Side-chain swaps in a minibinder against an actinomycete peptidase C51 domain

The target, a peptidase C51 domain-containing protein from Actinomycetes, had the sequence MSAIRTAKTTAVAGAVLAMSLGSLMTAGPAHAATAPGKLVAQQALGQYTSSNAEVQKRKYEGDAKGGDSERNNCNFYTGFWTAKANLRWDRTSAPRQGTITNRQACGTSKGYMYIKVGGAWKKKWTDVKWTSRAWCADFAKYAWYWGKADISGLNAAADSFRAYGKAKHTWHTKAQVVSGRYRPKPGDVVSYDDNGDGRADHVGVVTSYSSARKVYHSVEGNTSLERLTYKKSQPATAGRVLGYTTPKAR

The starting design, an 87-residue minibinder, had the sequence PTVVEVFEILLEPYVNDDDPAFAKYMKEFKKLIEEAKGKTLEETREMIRELLRKMRAEGVNLTEKDIDWMVNLLMEAYEHQIAQAAQ

The predicted pose of the binder on its target:
Amino acid sequence: MSAIRTAKTTAVAGAVLAMSLGSLMTAGPAHAATAPGKLVAQQALGQYTSSNAEVQKRKYEGDAKGGDSERNNCNFYTGFWTAKANLRWDRTSAPRQGTITNRQACGTSKGYMYIKVGGAWKKKWTDVKWTSRAWCADFAKYAWYWGKADISGLNAAADSFRAYGKAKHTWHTKAQVVSGRYRPKPGDVVSYDDNGDGRADHVGVVTSYSSARKVYHSVEGNTSLERLTYKKSQPATAGRVLGYTTPKAR
Amino acid sequence: PTVVEVFEILLEPYVNDDDPAFAKYMKEFKKLIEEAKGKTLEETREMIRELLRKMRAEGVNLTEKDIDWMVNLLMEAYEHQIAQAAQ
């Protein structure tokens, strides 16, 4: 006899409808195409909430000079994607990715680079210039990557999430949220147009949504105060919001 | 953030904050943290795991991997919190 039926029913109504469809189907690796949103939200929340000292440092931008933080626009998240793009990631042995600090991500350091010589990949220890750039998209893409989302087509531009959503048919406009045709979900990327040009210039990772209040919580990179910020009760239909992109499974 | 604040944040993908179950689980976790005073870290870890498994039994969509993930983050926050209080 269960005294907790109400909570179970409420959770099912609010969060679990897609899961009941998944549980009715035979699951396999190909059927891991269920929406990765919870895993994405976990990754974003984990980066914000971890008390591990190295993870906590990721919230902030690195200091290329050791004292002037005004124009850094670099940290672990920019370094992560620079390493994957430039150093041919070797997840088993290379010291490049697991040891990137904010300071390293804001400058040049030694690292392994794989180059193609005579048709074969050769490891070369050389200087690597890490990328300094606005990193809200790098953070969102990081959460998607480890959350098992398909990240094809995404890049460091905030607007690449809107383009992804249009191409993969998971872009949802603010008007759809106003009308109730769409409810933002954990793992969605919210796209913002702060400069008014119709393109996204900032993004955040949605971690929860209340349809009754039409508000979401998010974790967002490259913000002004904490740099990686947890934001509560953001109006889902605020003027700056363009829309929401839902991740496809990898 | 405090261990209670971390729990509140980590719960979001599973239970909406306007769901009555959210307030219930927050109350249970706060009580757990009070009861953890005087327990070893290993005992506290198991108390947290047991609560999360109870939530799963009550219909929260948590896998064992989700539970392991939450336990590790909550214990990181708890250990950090008690270390700061001892200073």

The site comprised a helical stretch of the target from Lys38 to Thr49, the loop that follows it at Ser50 to Asn52, and a neighboring patch of strands and loops including Thr207, Ser208, Ser210, Arg213, His217 and Tyr230. The binder approached it with helix 1, the loop after that helix, and helix 4. Every structure and binding outcome described here was computed rather than measured. Swaps carry binder numbering, and each trial was made from, and compared with, the best design so far.

In trial 1, I9A+N61P appeared highly detrimental to predicted binding. Binder Ile9 had packed against target Leu45, Tyr48, Thr49 and Tyr230, while binder loop residue Asn61 had formed a backbone hydrogen bond with target Lys38. The variant could not be placed reliably on the target. Alanine removes most of a hydrophobic side chain and proline constrains the backbone, so either swap could have been responsible.

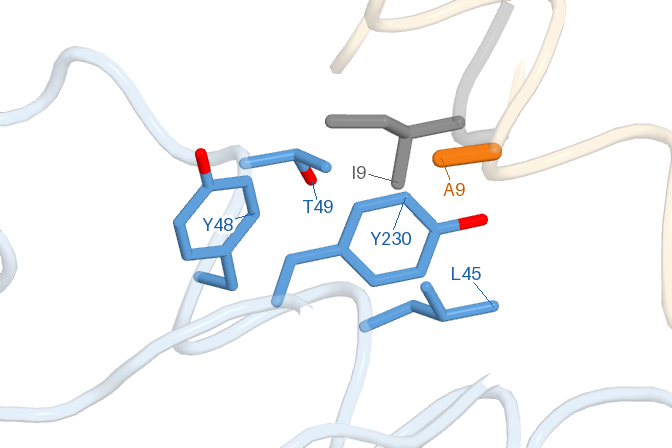
The I9A swap is shown with target Leu45, Tyr48, Thr49 and Tyr230, with the old side chain in gray, the new one in orange and target residues in blue. These views use one predicted model apiece and draw its polar contacts as dashes; some don't hold up in repeat predictions, and the text doesn't count them.

With A57Q+N61W in trial 2, predicted recognition of the target deteriorated sharply. Binder Ala57, in helix 3, had made no steady target contact, and no dependable complex emerged. A bulky tryptophan may have disturbed the binder loop beside target Lys38, although the swaps were not separated.

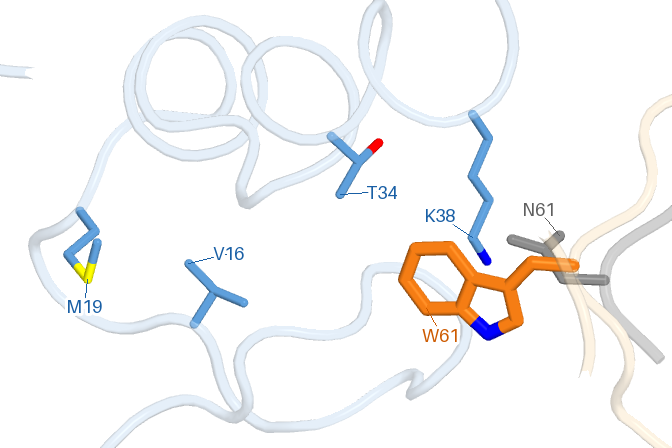
The N61W swap is shown with target Val16, Met19, Thr34 and Lys38.

In trial 3, P13K+L73V strongly destabilized the modelled complex, leaving its arrangement uncertain. Binder Pro13, in helix 1, had rested on target Ala41 and Leu45, and binder Leu73, in helix 4, on target Ser50. Lysine would bring a charge to a nonpolar patch, while valine is shorter than leucine and less suited to a helix.

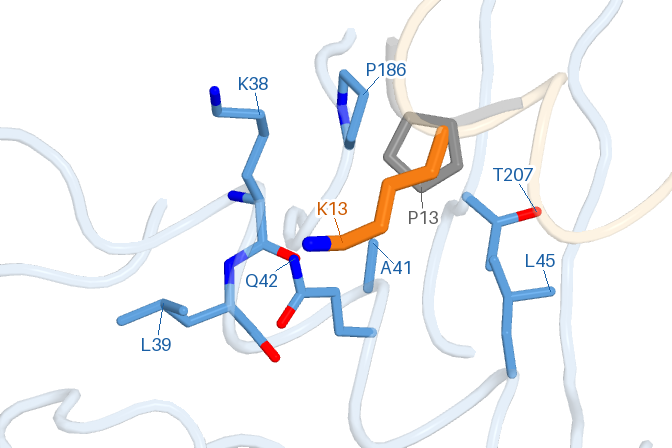
The P13K swap, laid onto the earlier pose, is shown with target Ala41, Gln42, Leu45 and Pro186.

In trial 4, E76F rendered the binder far less sticky toward the target in the prediction. Binder Glu76, in helix 4, had hydrogen-bonded to target Ser50 and to the backbone of Ser51 and Asn52. Phenylalanine cannot make these bonds, which probably explains why no convincing pose remained.

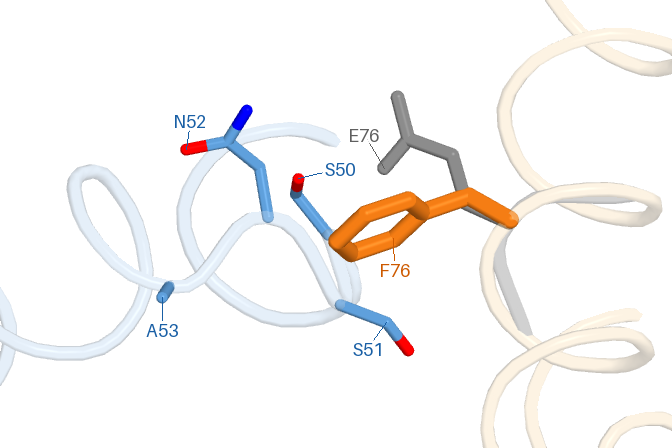
The E76F swap, laid onto the earlier pose, is shown with target Ser50, Ser51, Asn52 and Ala53.

When L10F+E12L was introduced in trial 5, the computed verdict was severe impairment, with no trustworthy pose. In binder helix 1, Leu10 had only grazed target Leu45 and Thr49, whereas Glu12 had hydrogen-bonded to target Thr207 and Tyr230 and lain against Ser208 and His217. Lost polar bonds or added bulk could each account for the result.

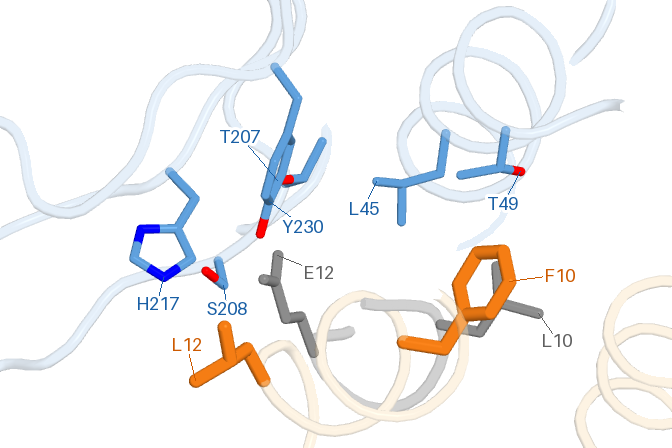
The L10F and E12L swaps are shown with target Leu45, Thr49, Thr207, Ser208, His217 and Tyr230.

With E12N+W69N in trial 6, predicted binding got much better, and both swaps were carried forward. Binder Asn12 exchanged the glutamate's contacts for hydrogen bonds to target Ser208 and His217, suggesting that a shorter, neutral polar group suited these strands. Binder Asn69, in helix 4, lay against target Gln42 as the tryptophan had, and added a hydrogen bond to it. The bond from binder Asn61 to target Lys38 disappeared, so it was evidently dispensable. This trial alone could not apportion the gain.

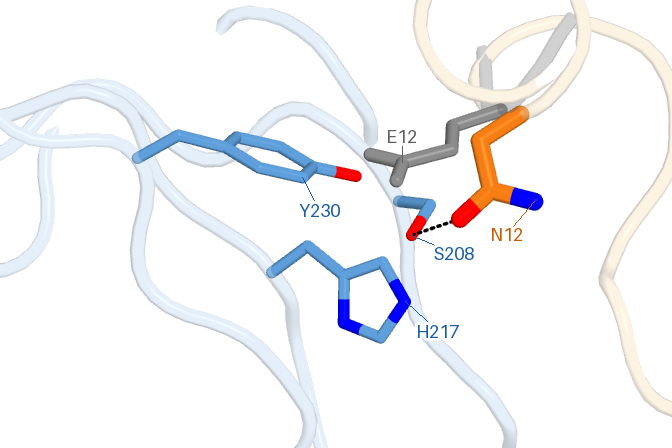
The E12N swap, with the old binder laid onto the new pose, is shown with target Ser208, His217 and Tyr230.

In trial 7, T2E+K65N appeared beneficial to predicted binding, and the pair was retained. Binder position 2 had no steady target contact before or after, and Asn65, in helix 4, merely brushed target Leu39, where the lysine had made no lasting contact. The contacts did not explain the gain.

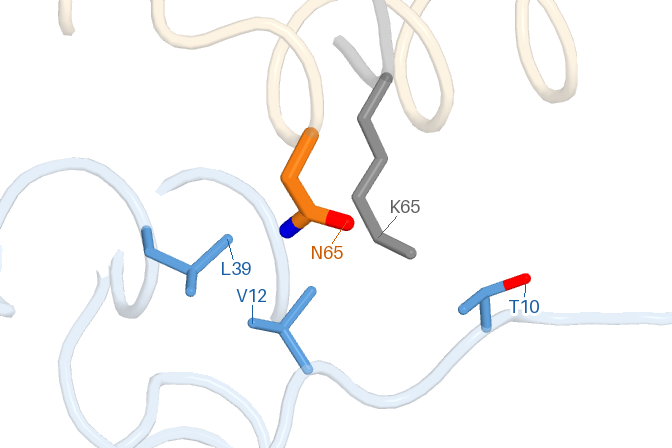
The K65N swap is shown with target Thr10, Val12 and Leu39.

With N16S+N69S in trial 8, predicted recognition deteriorated. Binder loop residue Asn16 had hydrogen-bonded to the backbone of target Tyr209, which serine hardly reached. Binder Ser69 kept the hydrogen bond to target Gln42 but no longer packed against it. New bonds from binder Asp18 to the backbone of target Ser211 and Ala212 apparently did not compensate for the shorter side chains.

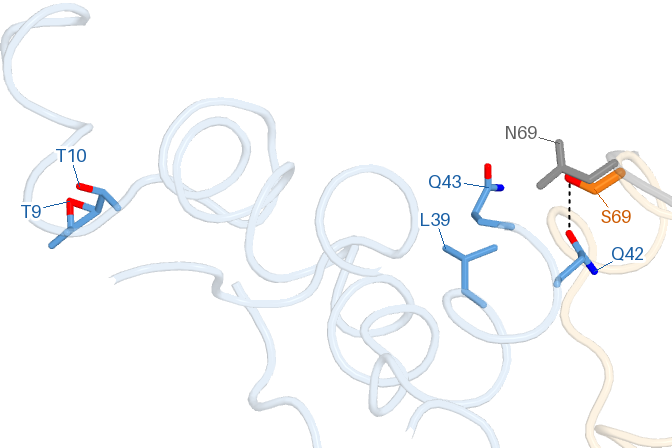
The N69S swap is shown with target Leu39, Gln42 and Gln43.

In trial 9, N69W stabilized the modelled complex, and the restored tryptophan was kept. It gave up the hydrogen bond to target Gln42 but packed against both Gln42 and Leu45. The pose shifted, and binder Asp66 gained a salt bridge to target Lys38 and a hydrogen bond to Gln42, although binder Ile9 and Pro13 lost some packing. Broad coverage of the target helix thus seemed preferable at position 69, implying that E12N had driven the gain in trial 6.

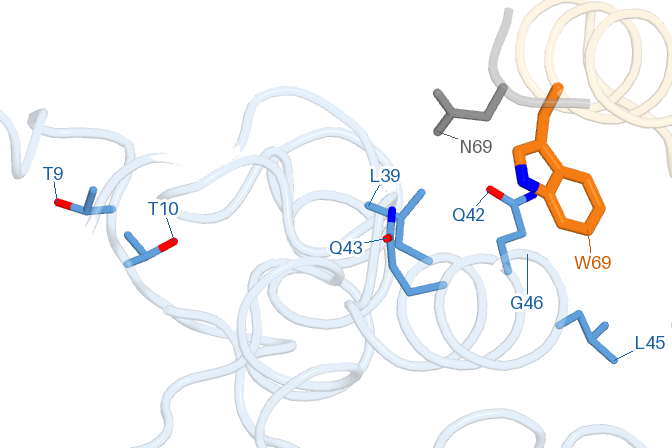
The N69W swap is shown with target Gln42, Gln43, Leu45 and Gly46.

In trial 10, L10F+L73M made the binder much less sticky in the prediction. Binder Phe10 packed on target Leu45 and Thr49, which leucine had only skimmed, while binder Met73 kept target Ser50 but lost Gly46. In the shifted pose, binder Trp69 left target Leu45. The new ring may have displaced better contacts, but its effect was not isolated.

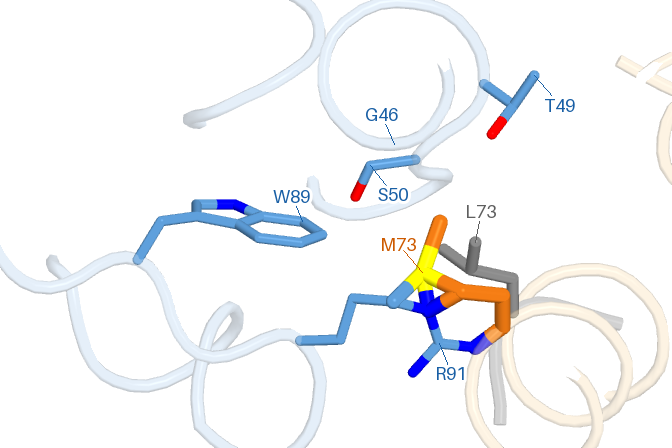
The L73M swap is shown with target Gly46, Thr49 and Ser50.

For L10Q+E76N in trial 11, the computed verdict was again severe impairment, and the binder had no reliable placement. Glutamine put a polar group near target Leu45, and asparagine, shorter than glutamate and uncharged, may have failed to hold target Ser50 and Ser51.

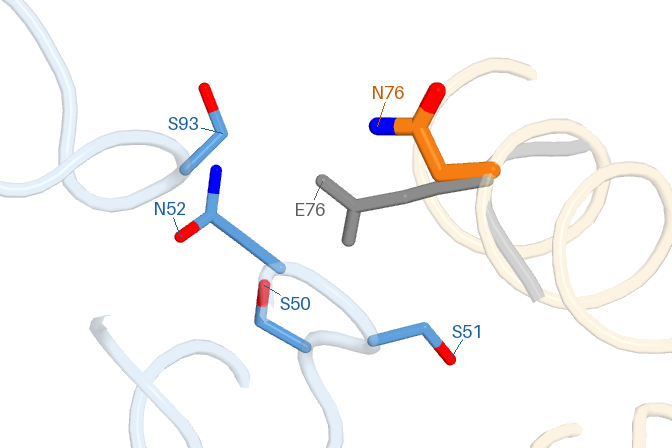
The E76N swap, laid onto the earlier pose, is shown with target Ser50, Ser51, Asn52 and Ser93.

With P1N+E76Y in trial 12, predicted binding got much worse. Binder Pro1 had rested on target Ser51, a contact that asparagine lost. Binder Tyr76 scarcely met target Ser50 and Ser51, forfeiting the glutamate's hydrogen bonds, and the pose moved. Together with trials 4 and 11, this suggested that the target loop preferred the reach and carboxylate of glutamate.

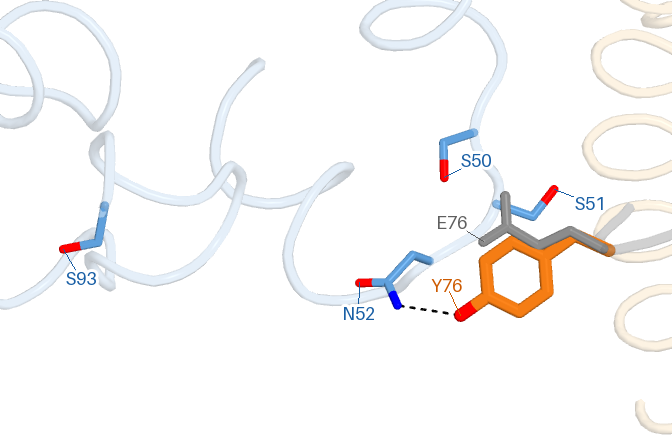
The E76Y swap is shown with target Ser50, Ser51, Asn52 and Ser93.

In trial 13, I9E appeared highly detrimental to predicted binding and yielded no credible pose. Binder Ile9 had sat against target Tyr48, Thr49 and Tyr230, where burying a carboxylate in place of a hydrocarbon would probably be costly.

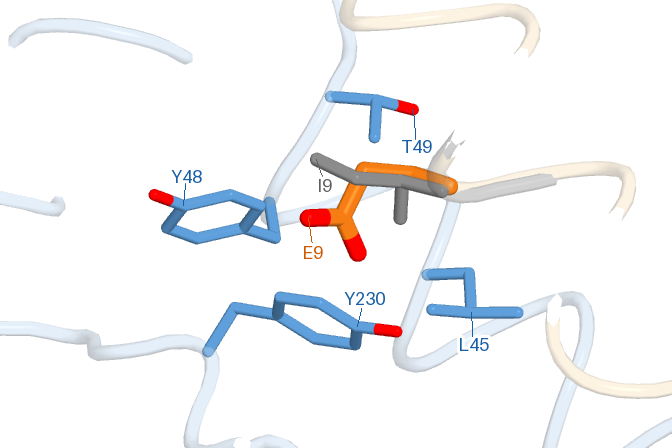
The I9E swap, laid onto the earlier pose, is shown with target Leu45, Tyr48, Thr49 and Tyr230.

With D66E in trial 14, predicted recognition deteriorated sharply. Binder Glu66, in helix 4, only packed against target Gln42, losing the aspartate's hydrogen bond to it and the salt bridge to target Lys38. The pose shifted, and binder Trp69 slipped off target Leu45. Because the charge was unchanged, side-chain length was the likely cause.

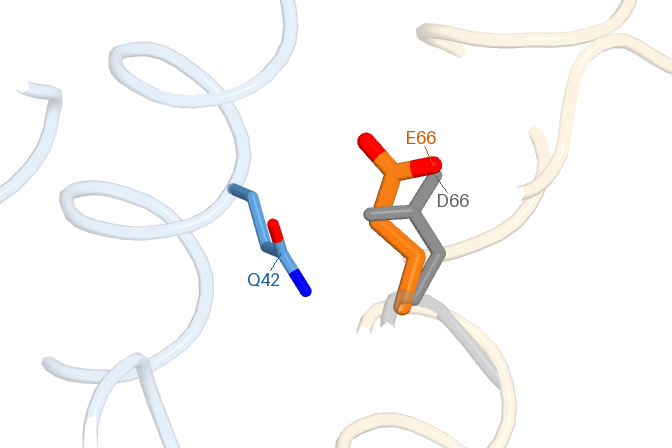
The D66E swap, with the old binder laid onto the new pose, is shown with target Gln42.

In trial 15, L10A destabilized the modelled complex. Binder Ala10 retained only a faint contact with target Leu45, and in the altered pose binder Leu73 came away from target Gly46 and Ser50. Although Leu10 touched the target lightly, it may have helped to position the binder helices.

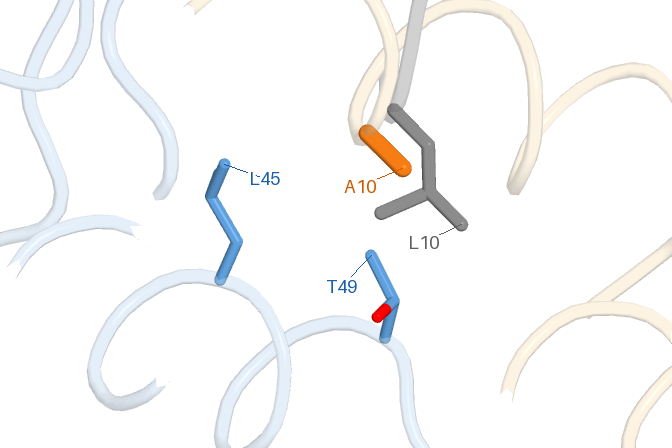
The L10A swap is shown with target Leu45 and Thr49.

In trial 16, P13L rendered the binder stickier in the prediction and was carried forward. Binder Leu13 kept the proline's contact with target Leu45 and also reached Pro186. The pose shifted, and binder Asp18 gained a salt bridge to target Arg213. Leucine probably filled this nonpolar patch better, and it is also more compatible with a helix.

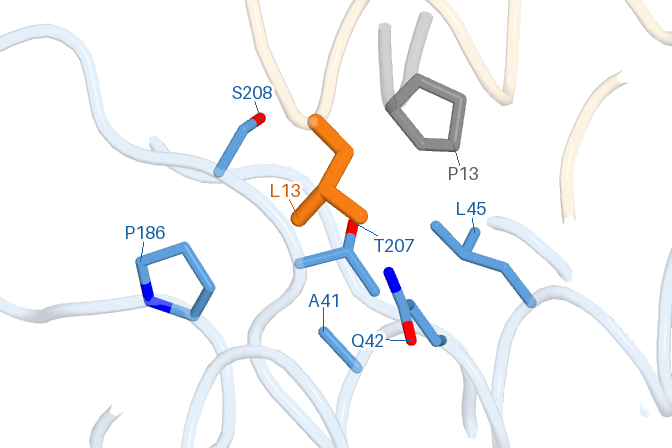
The P13L swap is shown with target Ala41, Gln42, Leu45, Pro186 and Thr207.

For L10V+N12L in trial 17, the computed verdict was impairment. Binder Val10 barely met target Leu45, and binder Leu12 lay against target His217 without the asparagine's hydrogen bonds to it and to Ser208. Salt bridges from binder Glu8 to target Lys232 and from binder Asp18 to target Arg213 also disappeared. The result fitted a polar preference at position 12, although the valine may have contributed.

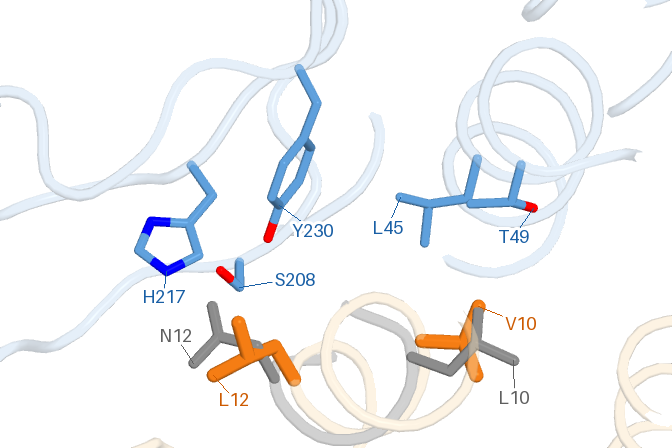
The L10V and N12L swaps are shown with target Leu45, Thr49, Ser208, His217 and Tyr230.

With I9S in trial 18, predicted binding got much worse. Binder Ser9 touched target Leu45 and Tyr230 but lost Tyr48 and Thr49, and binder Leu13 left target Pro186. As with the alanine and glutamate variants, the loss of a substantial hydrophobic side chain was the likely cause.

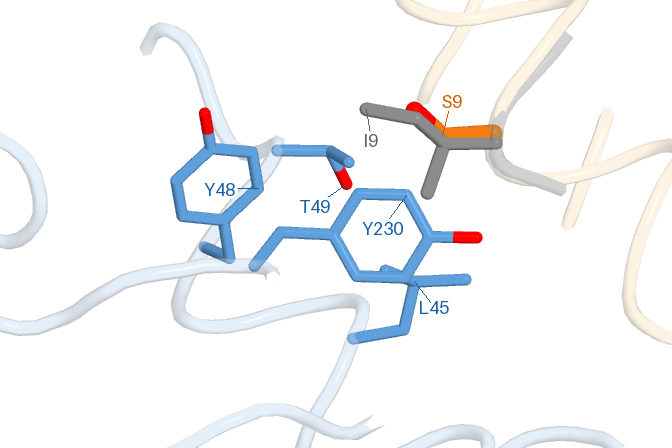
The I9S swap is shown with target Leu45, Tyr48, Thr49 and Tyr230.

The best design overall came from trial 16 and differed from the start by T2E+E12N+P13L+K65N. It was predicted to bind far better than the starting design, with a confidently modelled interface. Its sequence was PEVVEVFEILLNLYVNDDDPAFAKYMKEFKKLIEEAKGKTLEETREMIRELLRKMRAEGVNLTENDIDWMVNLLMEAYEHQIAQAAQ

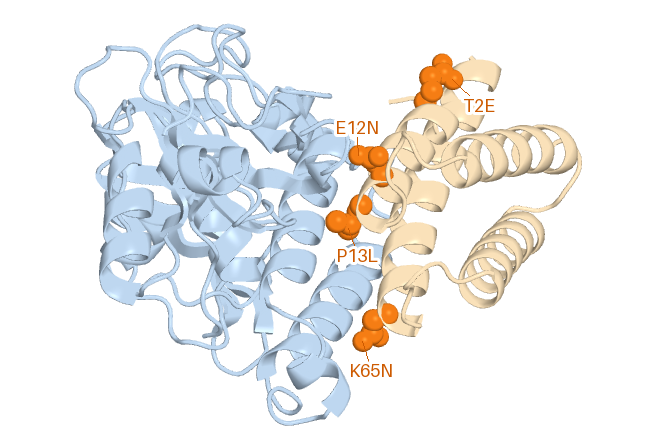
The final complex is shown with the target in pale blue, the binder in pale orange and the side chains that differ from the start as orange spheres.

The predictions favored a hydrophobic core bordered by polar side chains of the right length. In the binder, that core was isoleucine at position 9 against target Tyr48, Thr49 and Tyr230, leucine at 13 against target Leu45 and Pro186, and tryptophan at 69 across target Gln42 and Leu45. Around it, they favored asparagine at 12 for target Ser208 and His217, aspartate at 66 for target Lys38 and Gln42, and glutamate at 76 for the target loop at Ser50 to Asn52. Salt bridges from binder Glu8 to target Lys232 and from binder Asp17 and Asp18 to target Arg213 completed the modelled interface, but were not tested directly.

The predictions argued against small or charged residues at binder position 9, a longer acid at 66, an aromatic ring at 76 and trimming Leu10 to alanine. On weaker evidence from paired swaps, they also disfavored leucine at 12, lysine at 13, asparagine at 76 and replacing Leu73.